# Substitutions in a nanobody against a Sulfurimonadaceae globin domain

The binder covers a mostly helical surface of a globin domain-containing protein from Sulfurimonadaceae, where nonpolar side chains lie among charged ones. Every verdict on binding here is a prediction from a modelled interface, with structures and outcomes alike computed rather than measured.

Target sequence: MIPEEHFKNLQKSAPKVAENIHEITERTFTLLFDAHPELKVLFKDVSREYPREFGSAVLALSSLIDRPDKLQLFAVKFKAMHPSVSPEAFGFMFEALLRAMKQVMGLKALPKAINAWDAAITHFREHYL

Starting nanobody sequence: QVQLQESGGGLVQPGGSLRLSCAASGSIEDIFEMGWYRQVPGKERELVATIFIAFGISFADSARGRFTISRGNAKNTVYLQMNNLKPEDTAVYYCWSGDFFDFFPKTWGQGTQVTVSS

Predicted starting complex, target first:
Amino acid sequence: MIPEEHFKNLQKSAPKVAENIHEITERTFTLLFDAHPELKVLFKDVSREYPREFGSAVLALSSLIDRPDKLQLFAVKFKAMHPSVSPEAFGFMFEALLRAMKQVMGLKALPKAINAWDAAITHFREHYL
Amino acid sequence: QVQLQESGGGLVQPGGSLRLSCAASGSIEDIFEMGWYRQVPGKERELVATIFIAFGISFADSARGRFTISRGNAKNTVYLQMNNLKPEDTAVYYCWSGDFFDFFPKTWGQGTQVTVSS
Repeated sequence: MIPEEHFKNLQKSAPKVAENIHEITERTFTLLFDAHPELKVLFKDVSREYPREFGSAVLALSSLIDRPDKLQLFAVKFKAMHPSVSPEAFGFMFEALLRAMKQVMGLKALPKAINAWDAAITHFREHYL
Repeated sequence: QVQLQESGGGLVQPGGSLRLSCAASGSIEDIFEMGWYRQVPGKERELVATIFIAFGISFADSARGRFTISRGNAKNTVYLQMNNLKPEDTAVYYCWSGDFFDFFPKTWGQGTQVTVSS
């Protein structure tokens, strides 16, 4: 479980992230593949709906982070979206996601919100992926 | 199990409007996203609009702002408001829903026919 302060800030920020989720997703993969072009091959097997599905998954994470039983099943489905993506590559992908949130939301990306998303993503990656 | 019931299709003249409804029943607590696809005969289904149920945040632009998706007060019904309809909007419109564990459409409705002609 993540700290209560982070959970509250995650919940407060999730609607604003949702409003921007498609642009955040596009920026995430731009940043990821600019920094790590070798990782493109790991995403060759994703569905054609993948950009929408990834955005939905990010938002679902914010709703499930305090539900360990549901988060376990979610992790199985999340890994199935990226069948060739390694644990290390997930780390780079989530780093790019956090950078994309900051870039797309600009000054609206309060440090408390970014720290909360970082905490949720870290918890998910370390305990479920 | 989630069941979806569409309604609101029909015949309309160009420039007219229709409002499609989709009501979800059954195990609705896990519904995360709902939306609409449409299918013109001989073509692949096309995503029309989606809505994240918990946030009420919607995405629709296959019709350049003529279509708006919204949710009802009970969070288990979604509406597609279709304005300024054109003959190319003629299709079968399918409601769909997805839960937190399946990020692509999991449950489909039976479809409702929308026909736009003189």

Numbering runs sequentially along each chain, without an antibody scheme. Each step alters the current lead, meaning the best binder so far, and is compared with it.

## Step 1: T50I

Q: T50, in CDR2, only grazes the target's R52. Is T50I likely to make the binder stickier?

A: No, it is predicted to be less sticky. Isoleucine also just grazes that arginine, and the binder's L47 now meets it, but binder I57 and F59 lose target E19 and H22, respectively. The larger side chain may nudge CDR2 out of place.

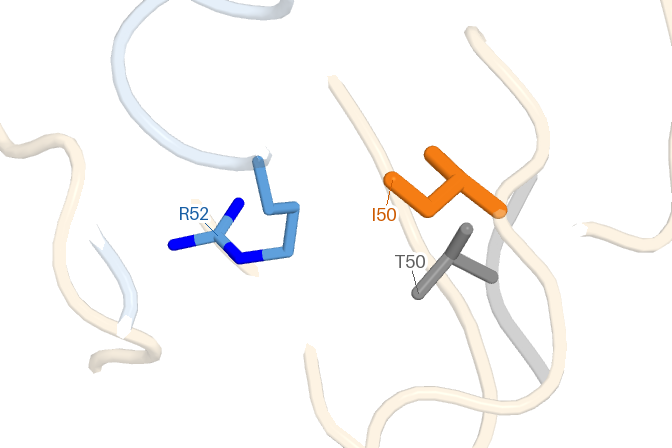
T50I beside target R52, with the old side chain gray, the new one orange and the target blue. Here and below, any dashes link polar atoms that lie close in one sampled model; only those that persist from model to model count as bonds in the text.

## Step 2: F52R/W96Y

Q: F52 in CDR2 rests on target I21, S56 and L59, while W96 in CDR3 brushes target R52. Imagine a version differing only by F52R/W96Y: how would its affinity compare?

A: Predicted affinity is far lower, and no reliable pose emerges. A charge probably suits the largely nonpolar patch poorly, though either substitution could be responsible.

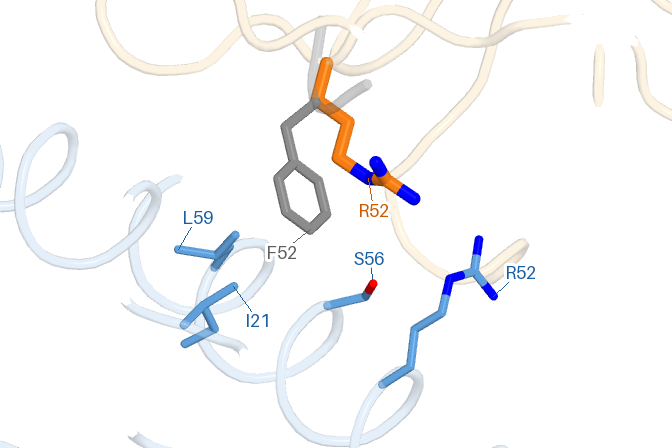
F52R with target I21, R52, S56 and L59.

## Step 3: D30E/W96Y

Q: D30 in CDR1 forms a salt bridge with target K70, and W96 lightly touches target R52. Does D30E/W96Y bring about stronger binding?

A: No, predicted binding weakens sharply, leaving the pose uncertain. Both substitutions are conservative. W96Y is shared with step 2, which makes it a suspect without isolating it.

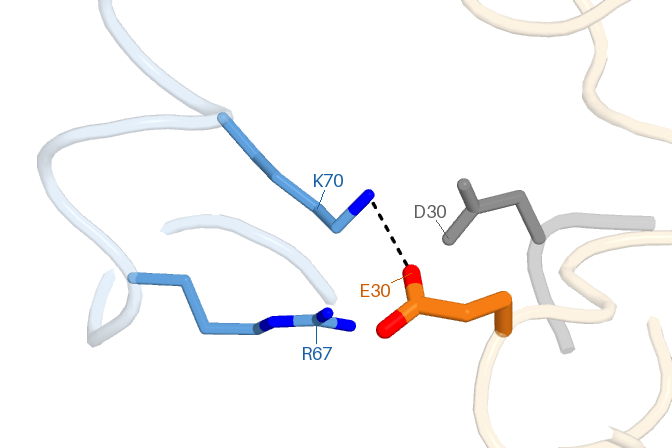
D30E near target R67 and K70.

## Step 4: F55L/I57F/F100V

Q: In CDR2, F55 contacts target A14, P15, A18 and L59, and I57 contacts target A18 and E19. CDR3's F100 lies against target A60, S63 and L64. Is F55L/I57F/F100V harmful or helpful?

A: It is predicted to be very harmful, with no dependable placement of the binder. All three positions stay hydrophobic, suggesting that shape matters too.

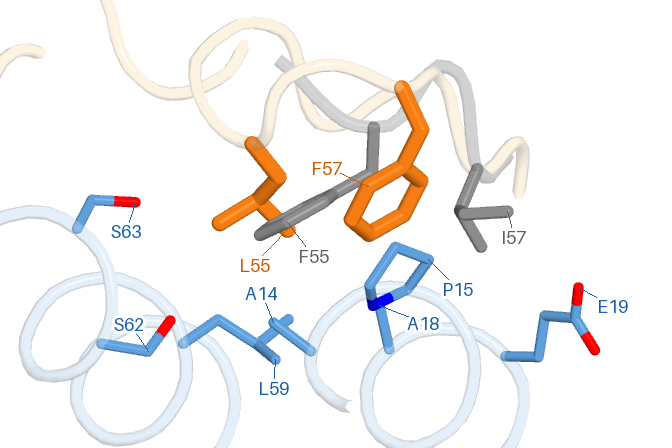
F55L/I57F overlaid on the earlier design's pose, near target A14, P15, A18, E19 and L59.

## Step 5: F103P

Q: F103 in CDR3 makes a backbone hydrogen bond to target R52 and packs against target E53, A57, F74, K77 and M81. Does F103P leave binding unchanged?

A: No, predicted binding goes up. Proline keeps only target A57, while the binder's D102 gains target K77. The shrinking contacts do not explain the gain, though proline may stiffen the loop in a useful shape. F103P joins the current lead.

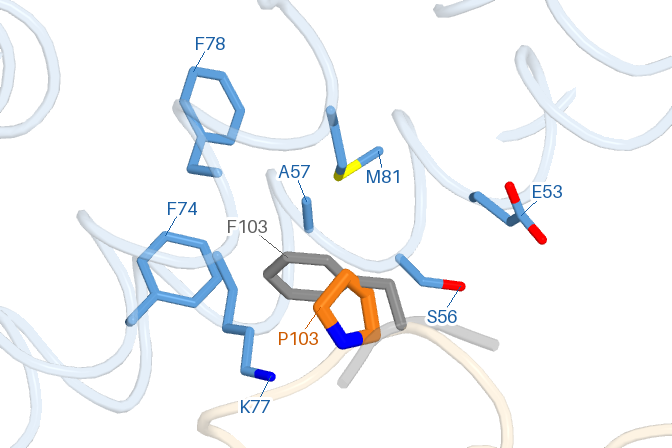
F103P among target E53, A57, F74, K77 and M81.

## Step 6: E33M/F52W/P103N

Q: E33 in CDR1 has a salt bridge to target R52 and a hydrogen bond to target S56. F52 covers target I21, S56 and L59, and P103 touches target A57. Is E33M/F52W/P103N likely to make the binder stickier?

A: No, it is likely far less sticky, and the model finds no convincing pose. Losing the charge pair, enlarging the ring and freeing the loop could each contribute.

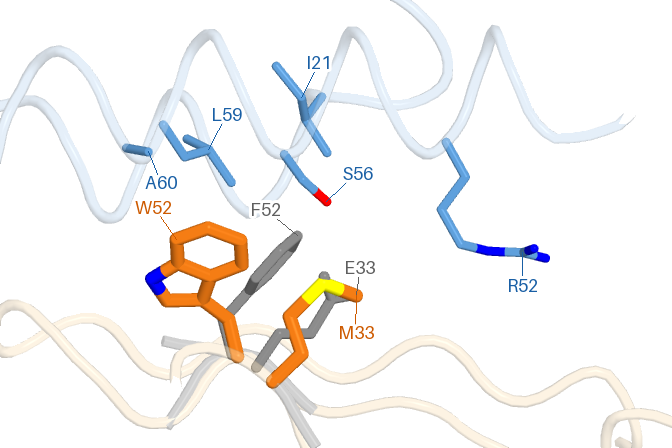
F52W and E33M with target I21, R52, S56 and L59.

## Step 7: F32V/F52L/F100K

Q: CDR1's F32 contacts target S56, L59 and A60; F52 contacts target I21, S56 and L59; F100 contacts target S63 and L64. How would affinity compare with F32V/F52L/F100K?

A: It is predicted to be much lower, without a trustworthy pose. Three rings go at once and a charge enters a mostly nonpolar site, so the cause cannot be singled out.

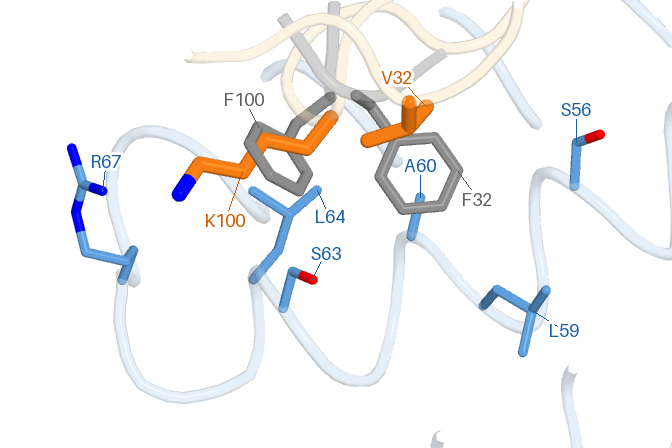
F100K and F32V near target S56, L59, A60, S63 and L64.

## Step 8: F55D

Q: F55 sits on target A14, P15, A18 and L59. Does F55D bring about stronger binding?

A: No, computed binding falls steeply and the pose becomes unreliable. These four target side chains are nonpolar, so aspartate probably gives up hydrophobic packing and finds no partner for its charge.

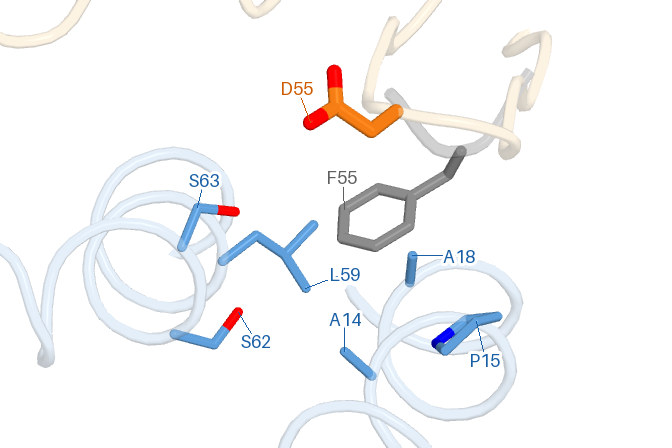
F55D overlaid on the earlier design's pose, beside target A14, P15, A18 and L59.

## Step 9: F100L

Q: F100 leans on target S63 and L64. Is F100L harmful or helpful to the complex?

A: Helpful, by prediction. Leucine keeps both contacts and adds target A60, although the binder's F32 loses target S56. A flexible aliphatic side chain may fit this helix face better than a flat ring. F100L is carried forward.

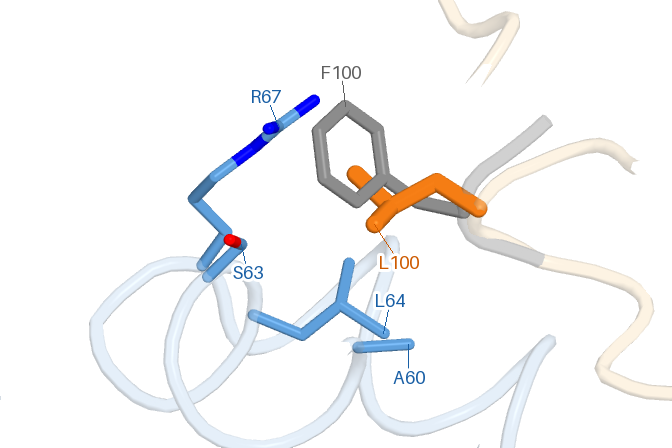
F100L against target A60, S63 and L64.

## Step 10: E33G/F55L/F104I

Q: E33 bonds with target R52 and S56, F55 covers target A14, P15 and A18, and CDR3's F104 meets target Y50, E53 and M81. Does E33G/F55L/F104I leave binding unchanged?

A: No, predicted binding drops heavily, and no pose is credible. A salt bridge and two aromatic contacts are disturbed together, so their separate costs are unknown.

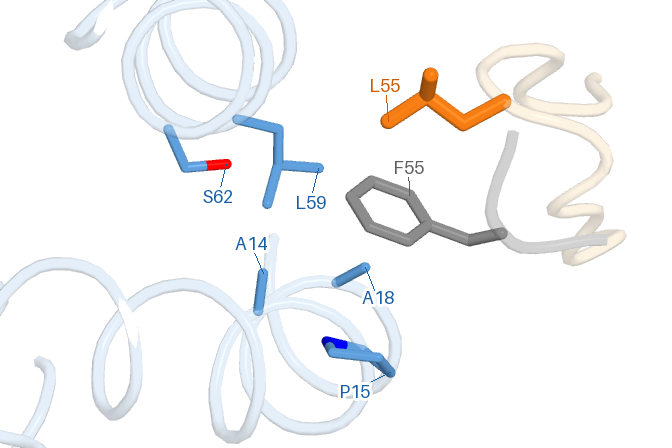
F55L overlaid on the earlier design's pose, near target A14, P15 and A18.

## Step 11: G56A/F101V

Q: G56 in CDR2 has no lasting target contact, and F101 in CDR3 touches target K70. Is G56A/F101V likely to make the binder stickier?

A: Yes, likely stickier. Valine keeps target K70 and adds target F74, while alanine makes no steady contact. A better CDR3 fit or a firmer CDR2 could explain it. Both enter the current lead.

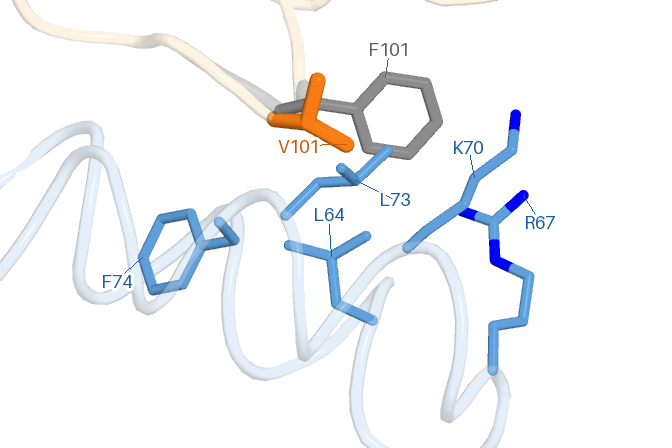
F101V with target K70, L73 and F74.

## Step 12: I53K

Q: I53 in CDR2 makes no steady contact with the target. How would a version with only I53K compare in affinity?

A: Its predicted affinity is far lower. Lysine makes no steady contact either, but binder F52 loses target I21, and binder I57 loses target P15 and A18. The isoleucine may support the loop that presents those residues.

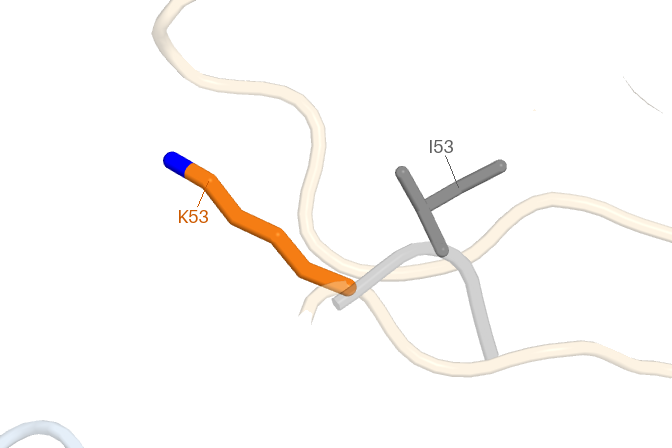
I53K, with no target residue close enough to draw.

## Step 13: F59T/W96Y/F104L

Q: CDR2's F59 contacts target E19 and H22, W96 packs against target R52, and F104 spans target Y50, E53, A57, F78 and M81. Does F59T/W96Y/F104L bring about stronger binding?

A: No, predicted binding weakens. Threonine touches and hydrogen-bonds to target H22, tyrosine loses the arginine, and leucine keeps only target M81. Binder V101 gains target L73 and binder K106 pairs with target E53, but these apparently cannot offset the lost aromatic packing.

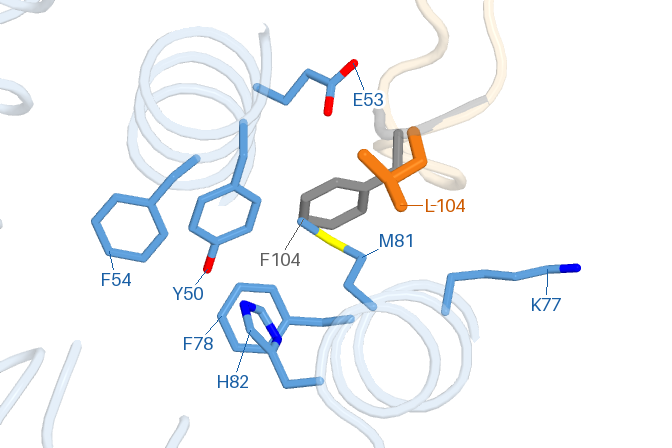
F104L among target Y50, E53, F78 and M81.

## Step 14: W96D

Q: W96 lies against target R52. Is W96D harmful or helpful?

A: It is predicted to be harmful. Aspartate forms no steady contact despite its complementary charge, and the binder's framework Y37 loses target E49. Like tyrosine in step 13, it may be too short to replace tryptophan against the arginine.

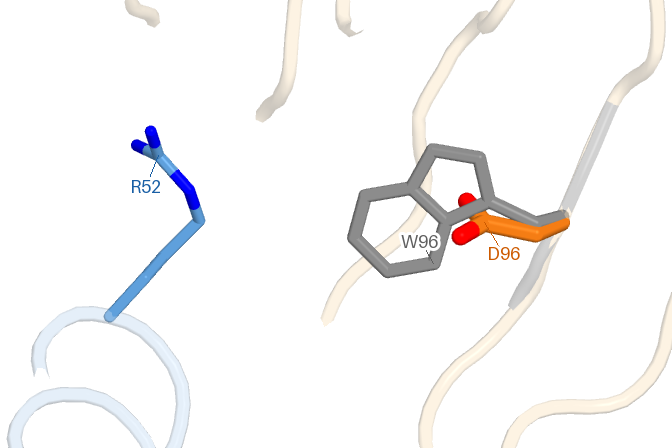
W96D near target R52.

## Step 15: I31L/F32L/P105R

Q: F32 rests on target L59 and A60, while I31 in CDR1 and P105 in CDR3 lack steady target contacts. Does I31L/F32L/P105R leave binding unchanged?

A: No, predicted binding rises. L32 contacts target S56 and A60, and the other two still make no steady contact. Binder V101, P103 and F104 gain target L73, S56 and F54, respectively. CDR3 may settle more closely, though no single substitution can be credited. All three are kept.

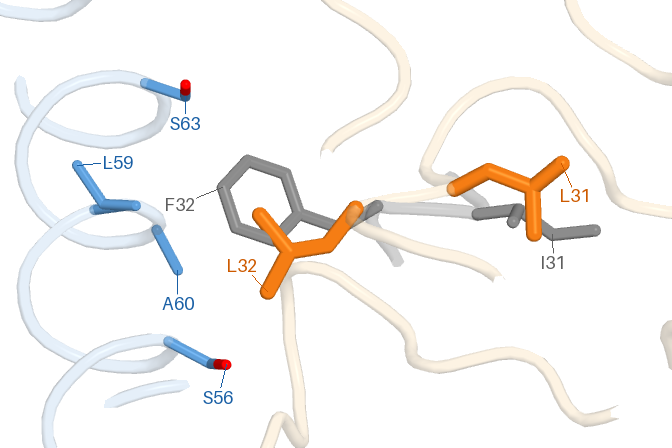
F32L and I31L near target S56, L59 and A60.

## Step 16: V101W

Q: V101 contacts target K70 and L73. Is V101W likely to make the binder stickier?

A: No, predicted binding is about the same. Tryptophan touches target L73 and F74, while binder D30 loses its packing against target K70 and binder F104 loses target F54. Gains and losses may cancel, and valine stays.

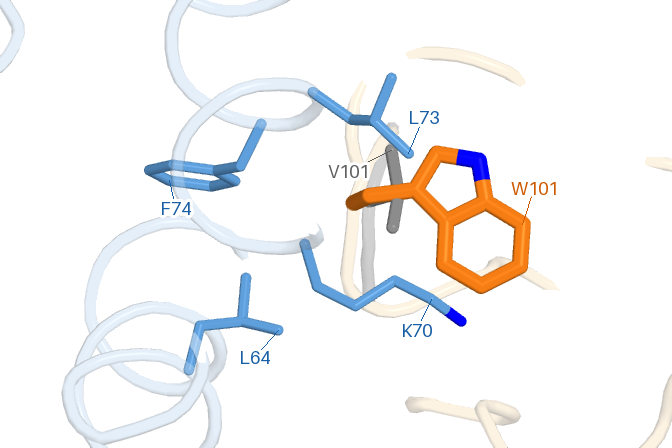
V101W with target K70, L73 and F74.

## Step 17: D30W/F52R/V101S

Q: D30 forms salt bridges with target R67 and K70, F52 covers target I21, S56 and L59, and V101 meets target K70 and L73. How would affinity compare with D30W/F52R/V101S?

A: It is predicted to be far lower. Tryptophan packs against both basic residues without pairing their charges. The new arginine hydrogen-bonds to target H22 and keeps only L59 of the former partners, and serine merely skims target L73, F74 and K77. Binder F59 takes over target P15 and A18 from F55, and binder I57 also loses that alanine. Lost salt bridges and a shifted CDR2 may both contribute.

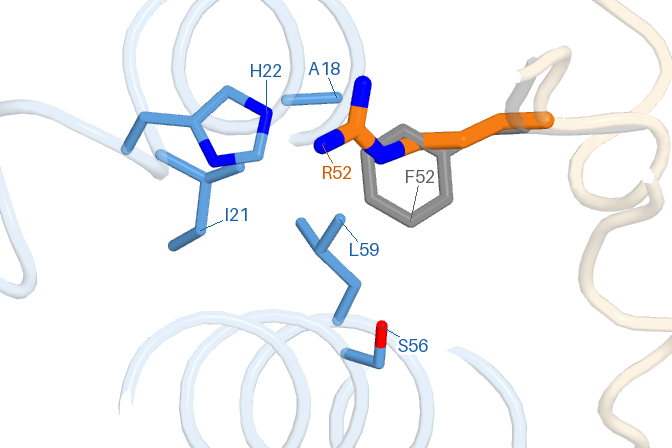
F52R with target I21, H22, S56 and L59.

## What this target wants

The best design comes from step 15 and carries I31L/F32L/G56A/F100L/F101V/F103P/P105R. It is predicted to bind far better than the start, with a confidently modelled interface.

Final sequence: QVQLQESGGGLVQPGGSLRLSCAASGSIEDLLEMGWYRQVPGKERELVATIFIAFAISFADSARGRFTISRGNAKNTVYLQMNNLKPEDTAVYYCWSGDLVDPFRKTWGQGTQVTVSS

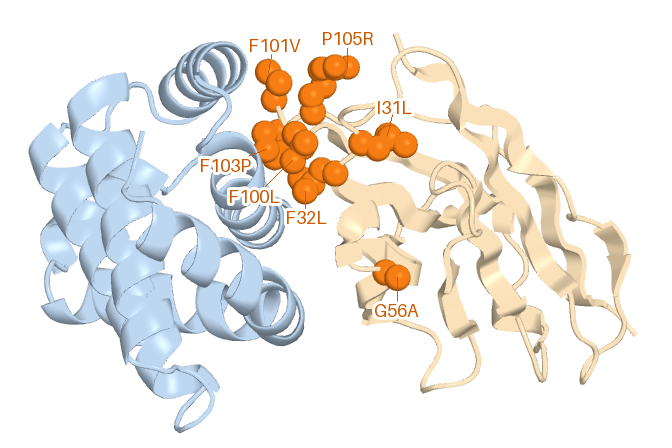
The final complex, with the target pale blue, the binder pale orange and side chains that differ from the start as orange spheres.

The predictions favor a hydrophobic CDR2. Binder F52, F55 and I57 cover the target patch of A14, P15, A18, I21 and L59, with I53 apparently supporting them. In CDR3 they favor leucine at 100 against target A60 and L64, a nonpolar residue at 101, where extra bulk brings no gain, and proline at 103. The best design also keeps W96 against target R52 and F104 among target Y50, F54, F78 and M81, and places L32 on target A60.

Charge pairs complete the modelled interface: binder D30 with target R67 and K70, binder E33 with target R52, binder E44 with target R48, and binder K106 with target E53. None is tested alone.

The predictions argue against lysine at binder position 53, aspartate at 55 or 96, and isoleucine at 50. Every variant replacing binder D30, E33 or F52 also fares much worse, though always alongside other substitutions.